# Substitutions in a minibinder against Bacteroidaceae ferritin

Target ferritin sequence: MRTYMHIPTKKLLTRFSGFAHWMKKQSQEEMGHAYAMADYIIKRGGTAIVDKIDVVPNGWGTPLEVFEHVYKHECHVSALVDKLVDVAAAEKDKATQDFLWGFVREQVEEEATAQGIVDKIKKAGDTGIFFVDSQLGQR

Starting minibinder sequence (74 residues): MSPSGSSRSIRELLQELFIILLEAALTSELLANIAYGDESDEEVLEQIKKLIEAVGKRLKDSPDAKIEVRFPPQ

A model of the two together, with the target as the first chain:
């Protein structure tokens, strides 16, 4: 298996049970989005293929580094959704434009949420980060 | 000349986005599970494989689905 996995061995998320809880909820939401995408591909006569999975970025690091990766991910998804909308519009594919509209609106919120978490962690410092952790545990 | 040589198709982009979303879901699940236990690298990899297999099984139960699942080589 060529998939590189760098698994944090320091239990950083164990010390931050709120961040771990937030990640569990995020996993459930992203899985729902993945299934919606696959279902749409199939409805349009395509095949949804799971060929290569790359789940390990370079290290998980501190809570700040983890949520910076989340923000970067959301920005990447937004860029792909925008590209898809442009291509669907150019091809006059109204069904795909309609399907993508929900993703467009949701990405506004996903980026804002991720950026807000990053900003809170940056401002919190060593002591205040436990407040951010407690807040994210309420997701 | 074929216009397909100048751009990526809707299906290619949808497929790319599907994988990116699935990878994010699996990554988030991995992070959440580490917080709840002291699992070895092998145990974590096995959990990821089971999640991928569950995705494959769910998609195969669709009457119109065709699903191909591959892991990268070791």
């Amino acid at each position: 298996m060529r998939t590189y996995m760098h698994i944090p061995t320091k239990k950083l998320l164990t010390r931050f049970s709120g961040f771990a809880h937030w990640m569990k909820k995020q996993s459930q939401e992203e899985m729902g989005h993945a299934y919606a995408m696959a279902d749409y591909i199939i409805k349009r006569g395509g095949t949804a293929i799971v060929d290569k999975i790359d789940v390990v970025p370079n290290g998980w690091g501190t809570p700040l580094e983890v949520f910076e990766h989340v923000y970067k991910h959301e920005c990447h998804v937004s860029a792909l959704v925008d590209k898809l909308v442009d291509v669907a519009a150019a091809e006059k594919d109204k069904a795909t434009q309609d399907f993508l509209w929900g993703f467009v609106r949701e990405q506004v919120e996903e980026e804002a949420t991720a950026q807000g978490i990053v900003d809170k962690i940056k401002k919190a410092g060593d002591t205040g980060i436990f407040f951010v952790d407690s807040q994210l545990g309420q997701r | 000349m074929s216009p397909s040589g100048s751009s990526r198709s809707i299906r290619e982009l949808l497929q790319e986005l599907f994988i990116i979303l699935l990878e994010a879901a699996l990554t988030s699940e991995l992070l959440a599970n580490i917080a709840y236990g002291d699992e070895s690298d092998e145990e974590v990899l096995e959990q990821i494989k089971k999640l991928i297999e569950a995705v494959g099984k769910r998609l195969k139960d669709s009457p119109d689905a065709k699903i191909e699942v591959r892991f990268p080589p070791q």

The site comprised a largely hydrophobic helical surface of the target and a loop running through target Ile49, Val50 and Val55. The binder's first helix made most of the contacts, assisted by its second helix and tail. All structures and binding outcomes here were computed, not measured. The starting design was the first running best.

## Trial 1

With p.Leu13Phe and p.Pro73Leu, predicted association was on par with the running best, which was kept. Like leucine, binder Phe13 lay against target Lys83 and Leu84. It also reached target Val87, but binder Ile10 lost that contact, perhaps offsetting the gain. Neither residue at position 73 engaged the target steadily.

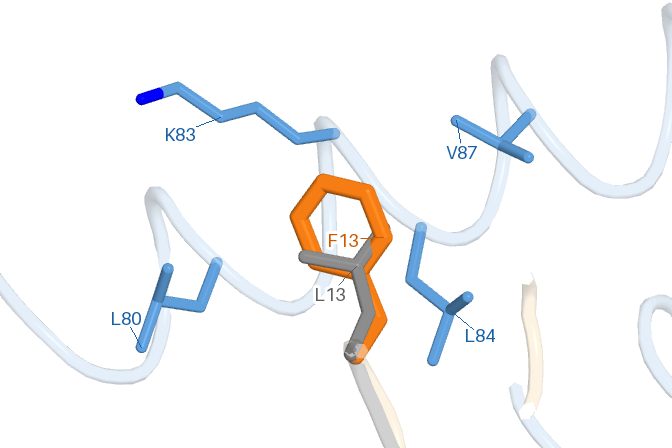
Binder p.Leu13Phe beside target Lys83, Leu84 and Val87, with the old side chain gray, the new one orange and target residues blue. Throughout, dashed lines are the polar contacts of just the one model drawn; the discussion ignores those that don't recur across predictions.

## Trial 2

Together, p.Gln15Asn, p.Glu23Lys, p.Ala24Gly and p.Leu31Ile left predicted binding level and were not adopted. The shorter Asn15 amide preserved the hydrogen bond to target Ile49's backbone. Lys23 lost the bond to target Asp54, and Gly24, lacking a side chain, only grazed target Glu30 and His73. Ile31 added target Val66, so gains and losses may have balanced.

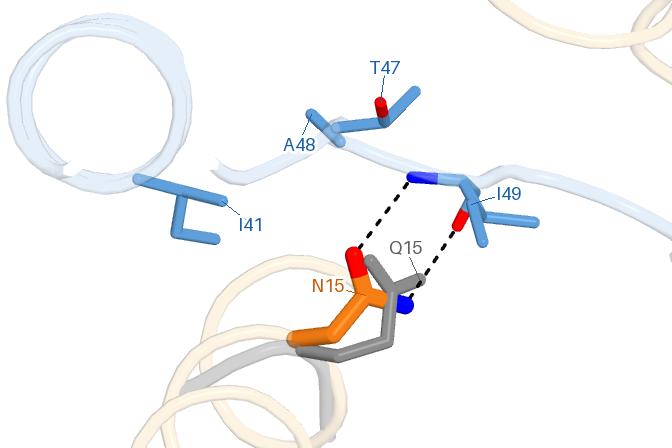
Binder p.Gln15Asn near target Thr47, Ala48 and Ile49.

## Trial 3

Think of p.Ile20His, p.Leu31Tyr, p.Lys66Leu and p.Pro73Gln as a neutral set for predicted binding; the running best stayed. Tyr31 retained target Met23 and Trp60 and added Val66, suggesting room for a ring among these hydrophobic side chains. His20 added target Leu80, Leu66 left target Thr47, and Gln73 found no steady partner.

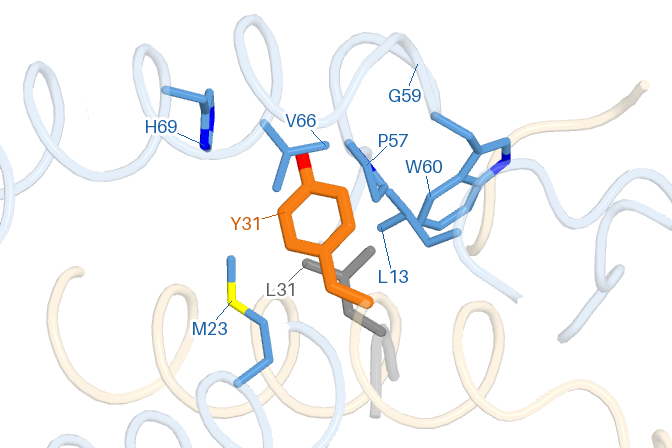
Binder p.Leu31Tyr among target Met23, Trp60 and Val66.

## Trial 4

Computationally, the binder carrying p.Gln15Ser, p.Ala25Lys, p.Leu26Lys and p.Glu68Ala bound far less favorably than the running best and was discarded. No reliable bound arrangement emerged, so new contacts could not be read. Ala25 had fitted against target Glu30 and Met31, and Leu26 against target Val55. Long, charged lysines may have suited these spots poorly, although the other substitutions could have contributed.

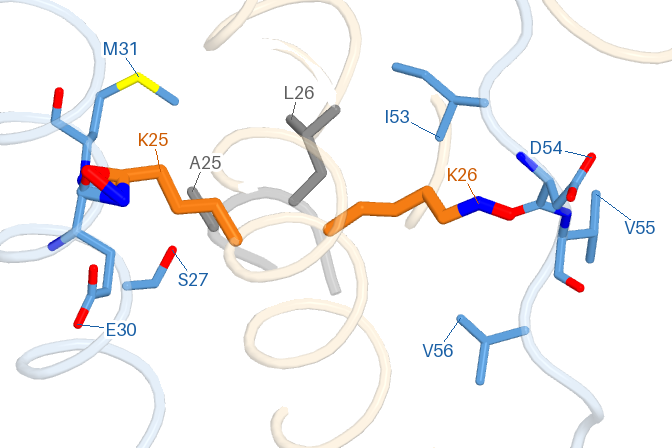
Binder p.Ala25Lys and p.Leu26Lys with target Ser27, Glu30, Met31 and Val55.

## Trial 5

For p.Lys66Ile with p.Gln74Tyr, modeled association matched the running best, and neither was kept. Terminal Tyr74 met target Trp60, where glutamine had lacked a steady contact. Ile66 exchanged contact with target Thr47 for a backbone hydrogen bond with target Asp51. These new tail contacts brought no evident advantage.

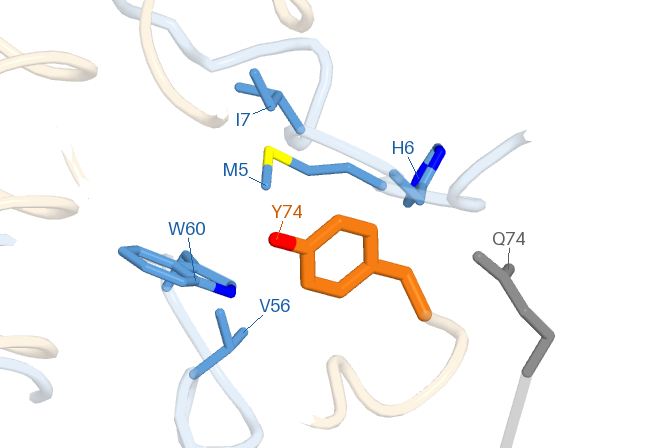
Binder p.Gln74Tyr near target Trp60, with the old binder laid onto the new pose.

## Trial 6

After p.Arg11Glu, p.Ile20Leu, p.Ser28Ala and p.Ala35Ile, predicted binding moved in neither direction, and the running best remained. Glu11 hydrogen-bonded to target Thr47's backbone, and Ala28 kept serine's neighbors. Leu20 added target His73 and Val77, while the bulkier Ile35 reached target Phe16 and Phe19. The contacts did not explain why this wider coverage failed to help.

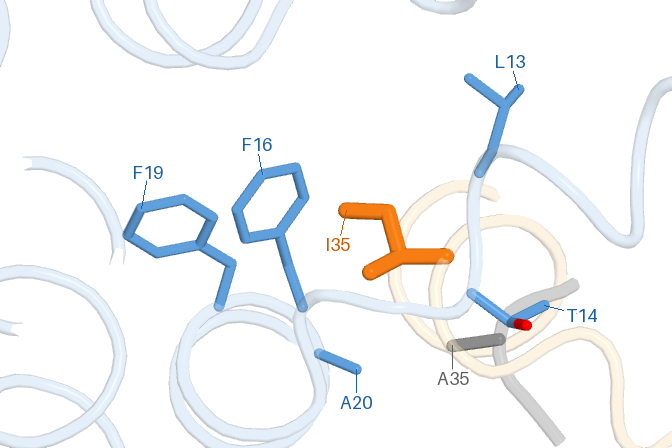
Binder p.Ala35Ile beside target Phe16, Phe19 and Ala20.

## Trial 7

The pair p.Ile10Trp and p.Ala32Leu was a predicted downgrade and was dropped. Trp10 left target Val87 and Ala88 for Tyr40, Arg44 and Thr96, and hydrogen-bonded to target Glu91 and Asp93. Leu32 added target Ala20. Meanwhile, binder Phe18, Ala24 and Ser28 lost contacts, suggesting that the added bulk disturbed the helix's seating.

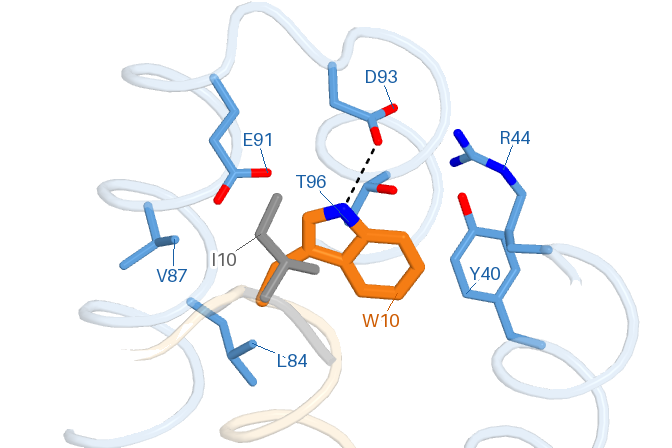
Binder p.Ile10Trp among target Tyr40, Arg44, Val87, Glu91 and Asp93.

## Trial 8

Computationally, the binder with p.Leu26Gln and p.Glu29Gln bound less favorably, so the running best stood. Polar Gln26 only brushed target Val55, which leucine had rested against. Uncharged Gln29 gave up the salt bridge to target Lys24 and the hydrogen bond to target Ser27. Either change could have caused the decline.

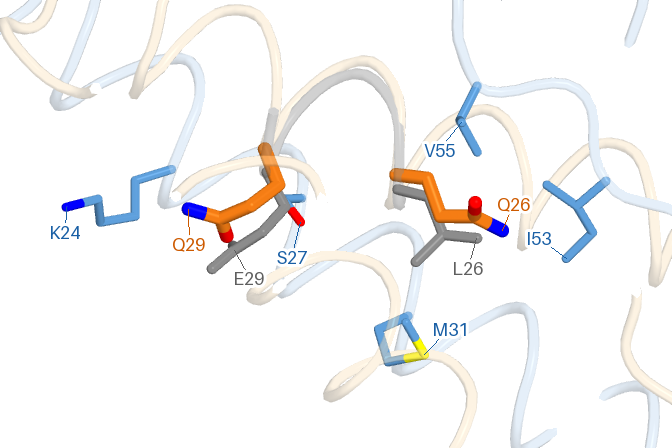
Binder p.Leu26Gln and p.Glu29Gln with target Lys24, Ser27, Ile53 and Val55.

## Trial 9

With p.Glu23Leu, p.Arg58His, p.Glu68Met and p.Pro73Glu, expected association was on par with the running best, which was retained. Leu23 kept target Ile53, but its nonpolar side chain could not hydrogen-bond to target Asp54. His58 gained a hydrogen bond to target Asp39, and Met68 shifted its backbone pairing from target Val50 to Ile53 and Val55, possibly compensating. Glu73 remained unengaged.

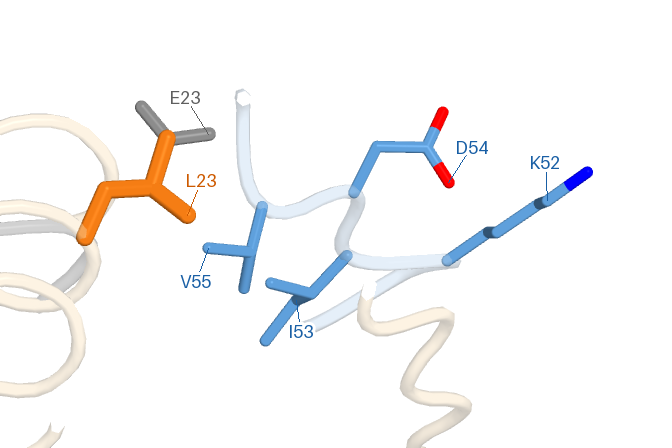
Binder p.Glu23Leu beside target Ile53 and Asp54.

## Trial 10

Combining p.Leu14Phe, p.Asp41Glu, p.Leu59Val and p.Arg70Trp produced no clear shift in predicted binding, and none was carried forward. Phe14 kept leucine's partners and extended to target Thr96, Phe99 and Leu100. Glu41 met target Ile7, and Val59 met target Ala48. However, Trp70 lost the backbone bond with target Val50, which may have offset these gains.

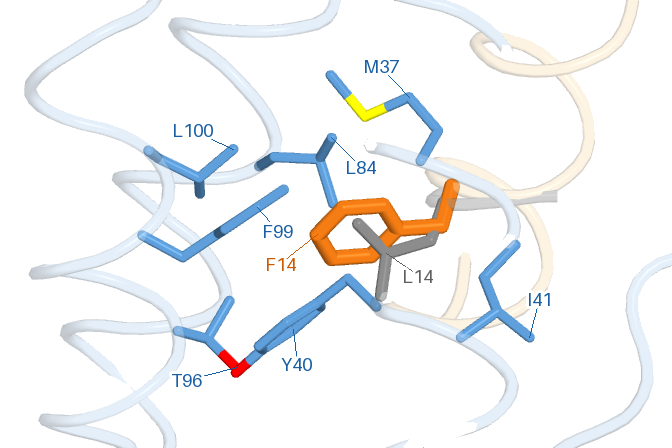
Binder p.Leu14Phe among target Met37, Tyr40, Leu84, Phe99 and Leu100.

## Trial 11

Taken together, p.Leu13Met, p.Glu23Tyr, p.Ala25Gln and p.Asp64Ile were a downgrade to modeled binding and were set aside. Met13, Tyr23 and Ile64 gained target Val87, Val55 and Val50, respectively, but Tyr23 lost the bond to target Asp54. Gln25 added a hydrogen bond to target Ser27, while binder Leu22 lost target Met31. As in trial 4, crowding at position 25 was a possible but unproven cause.

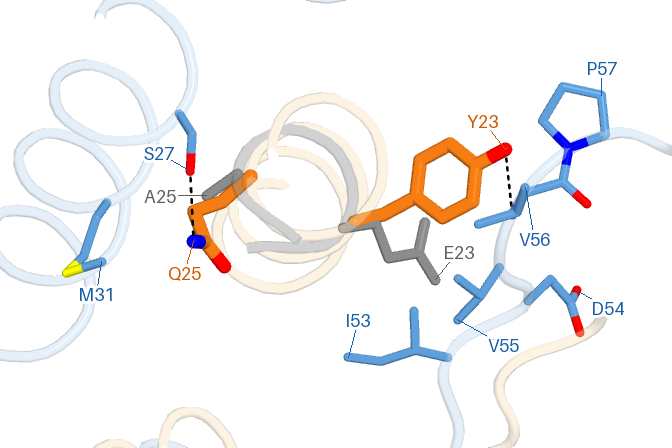
Binder p.Glu23Tyr and p.Ala25Gln with target Ser27, Met31, Asp54 and Val55.

## Trial 12

Computationally, the binder carrying p.Glu23Lys and p.Ala35Ile bound comparably to the running best and did not replace it. Lys23 touched target Ile53 and Asp54 without glutamate's hydrogen bond, again suggesting that this bond was dispensable. Ile35 lost target Ala20 and did not reproduce its aromatic contacts from trial 6.

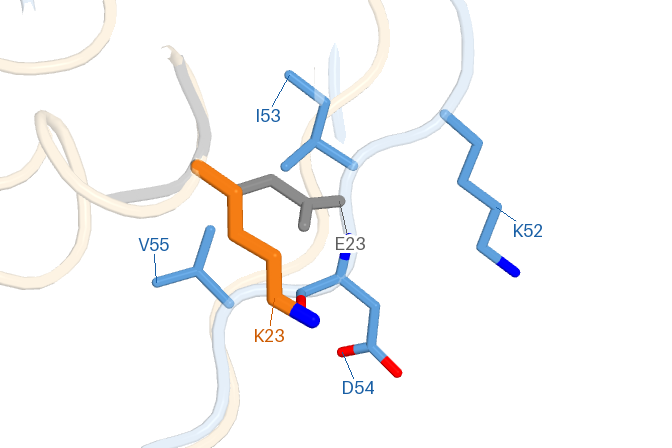
Binder p.Glu23Lys near target Ile53 and Asp54.

## Trial 13

For the binder carrying p.Leu21Phe and p.Ile67Pro, predicted association was favored, making it the new running best. Phe21 kept target His33, Ala34, Met37 and Val77 and also reached Phe103, plausibly filling a hydrophobic recess more completely. Pro67 made no steady target contact, but it might have stiffened the tail, so the credit could not be divided.

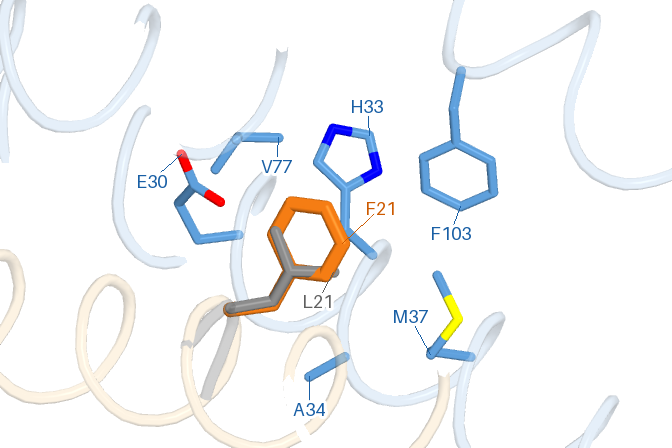
Binder p.Leu21Phe among target His33, Ala34, Met37, Val77 and Phe103.

## Trial 14

With p.Leu13Tyr and p.Ile19Met, predicted binding moved upward, and both joined the running best. Tyr13 spanned target Lys83, Leu84 and Val87, as leucine now did, and added Leu80. Flexible Met19 settled against target Val50 and Asp51 on a loop that isoleucine had only skimmed. Since phenylalanine at 13 brought no gain in trial 1, a ring alone seemed an insufficient explanation.

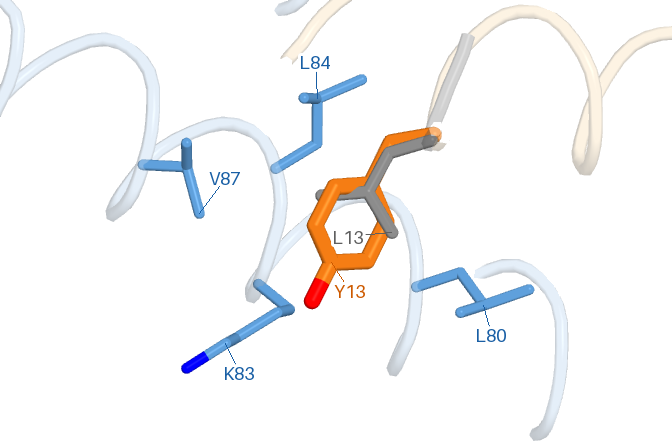
Binder p.Leu13Tyr beside target Leu80, Lys83, Leu84 and Val87.

## Trial 15

Think of p.Leu45Ala with p.Arg58Val as a predicted downgrade; neither was kept. In the running best, Arg58 lay against target Tyr35 and formed a salt bridge with target Asp39. Short, nonpolar valine did neither, whereas histidine had engaged both in the neutral trial 9. Ala45 gained target Ile7, although shrinking this leucine may also have loosened the binder's fold.

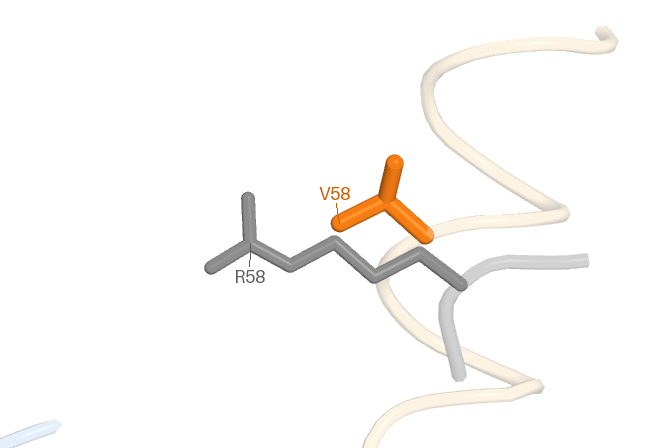
Binder p.Arg58Val, with the old binder laid onto the new pose and no target residue close enough to be drawn.

## Trial 16

Computationally, the binder with p.Arg11Glu, p.Ser28Ala, p.Ala32Glu and p.Tyr36Lys bound more favorably and became the running best. Glu11 kept the backbone bond to target Thr47 and added Gly46, while Ala28's partners were unchanged. Glu32 added target Ala20 and lay against Met23 and Lys24, whose charge might have suited it, though no salt bridge appeared. Lys36 surrendered tyrosine's contacts with target Phe16, Phe19 and Met23, and binder Glu29 lost its polar bonds. The contacts did not clearly explain the improvement.

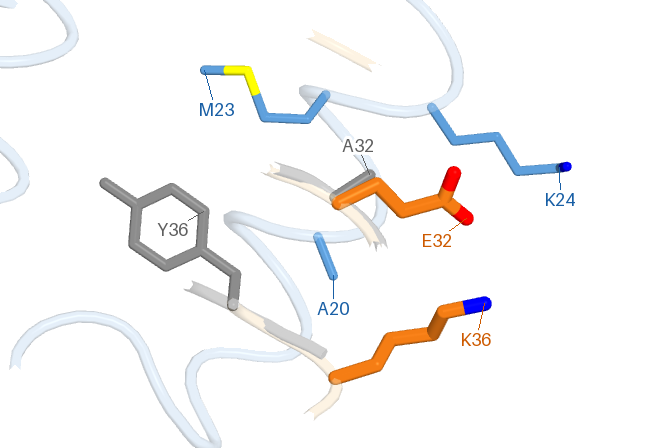
Binder p.Tyr36Lys and p.Ala32Glu near target Ala20, Met23 and Lys24, with the old binder laid onto the new pose.

## The final design

The overall best carried the substitutions from trials 13, 14 and 16. It was predicted to bind far better than the starting design, with a confidently modeled interface.

Final binder sequence: MSPSGSSRSIEEYLQELFMIFLEAALTAELLENIAKGDESDEEVLEQIKKLIEAVGKRLKDSPDAKPEVRFPPQ

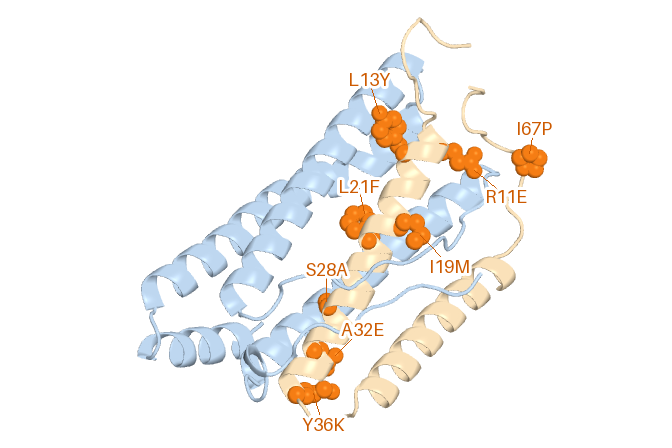
The final complex, with the target pale blue, the binder pale orange and side chains differing from the start as orange spheres.

## What the predictions favor

The predictions favored a first helix with a hydrophobic face: binder Ile10, Leu14, Leu17, Phe18 and Leu22 against the target's helices and loop, with Phe21 reaching target Phe103. Tyr13 near target Leu80 and Met19 near target Val50 were favored as a pair. Farther along, the preferred designs kept small Ala25 against target Glu30 and Met31, nonpolar Leu26 against target Val55, and a large hydrophobic residue at 31 against target Trp60.

Polar support came from an amide at binder position 15 bonding to target Ile49's backbone, and from a residue at 58 able to bond with target Asp39. Position 23 and much of the tail tolerated varied chemistry.

The changes to avoid were tryptophan at binder position 10, long side chains at 25, polar or charged ones at 26, and valine at 58. Each was tried only alongside other substitutions, so these cautions remain inferences. Extra contacts alone often left predicted binding unchanged.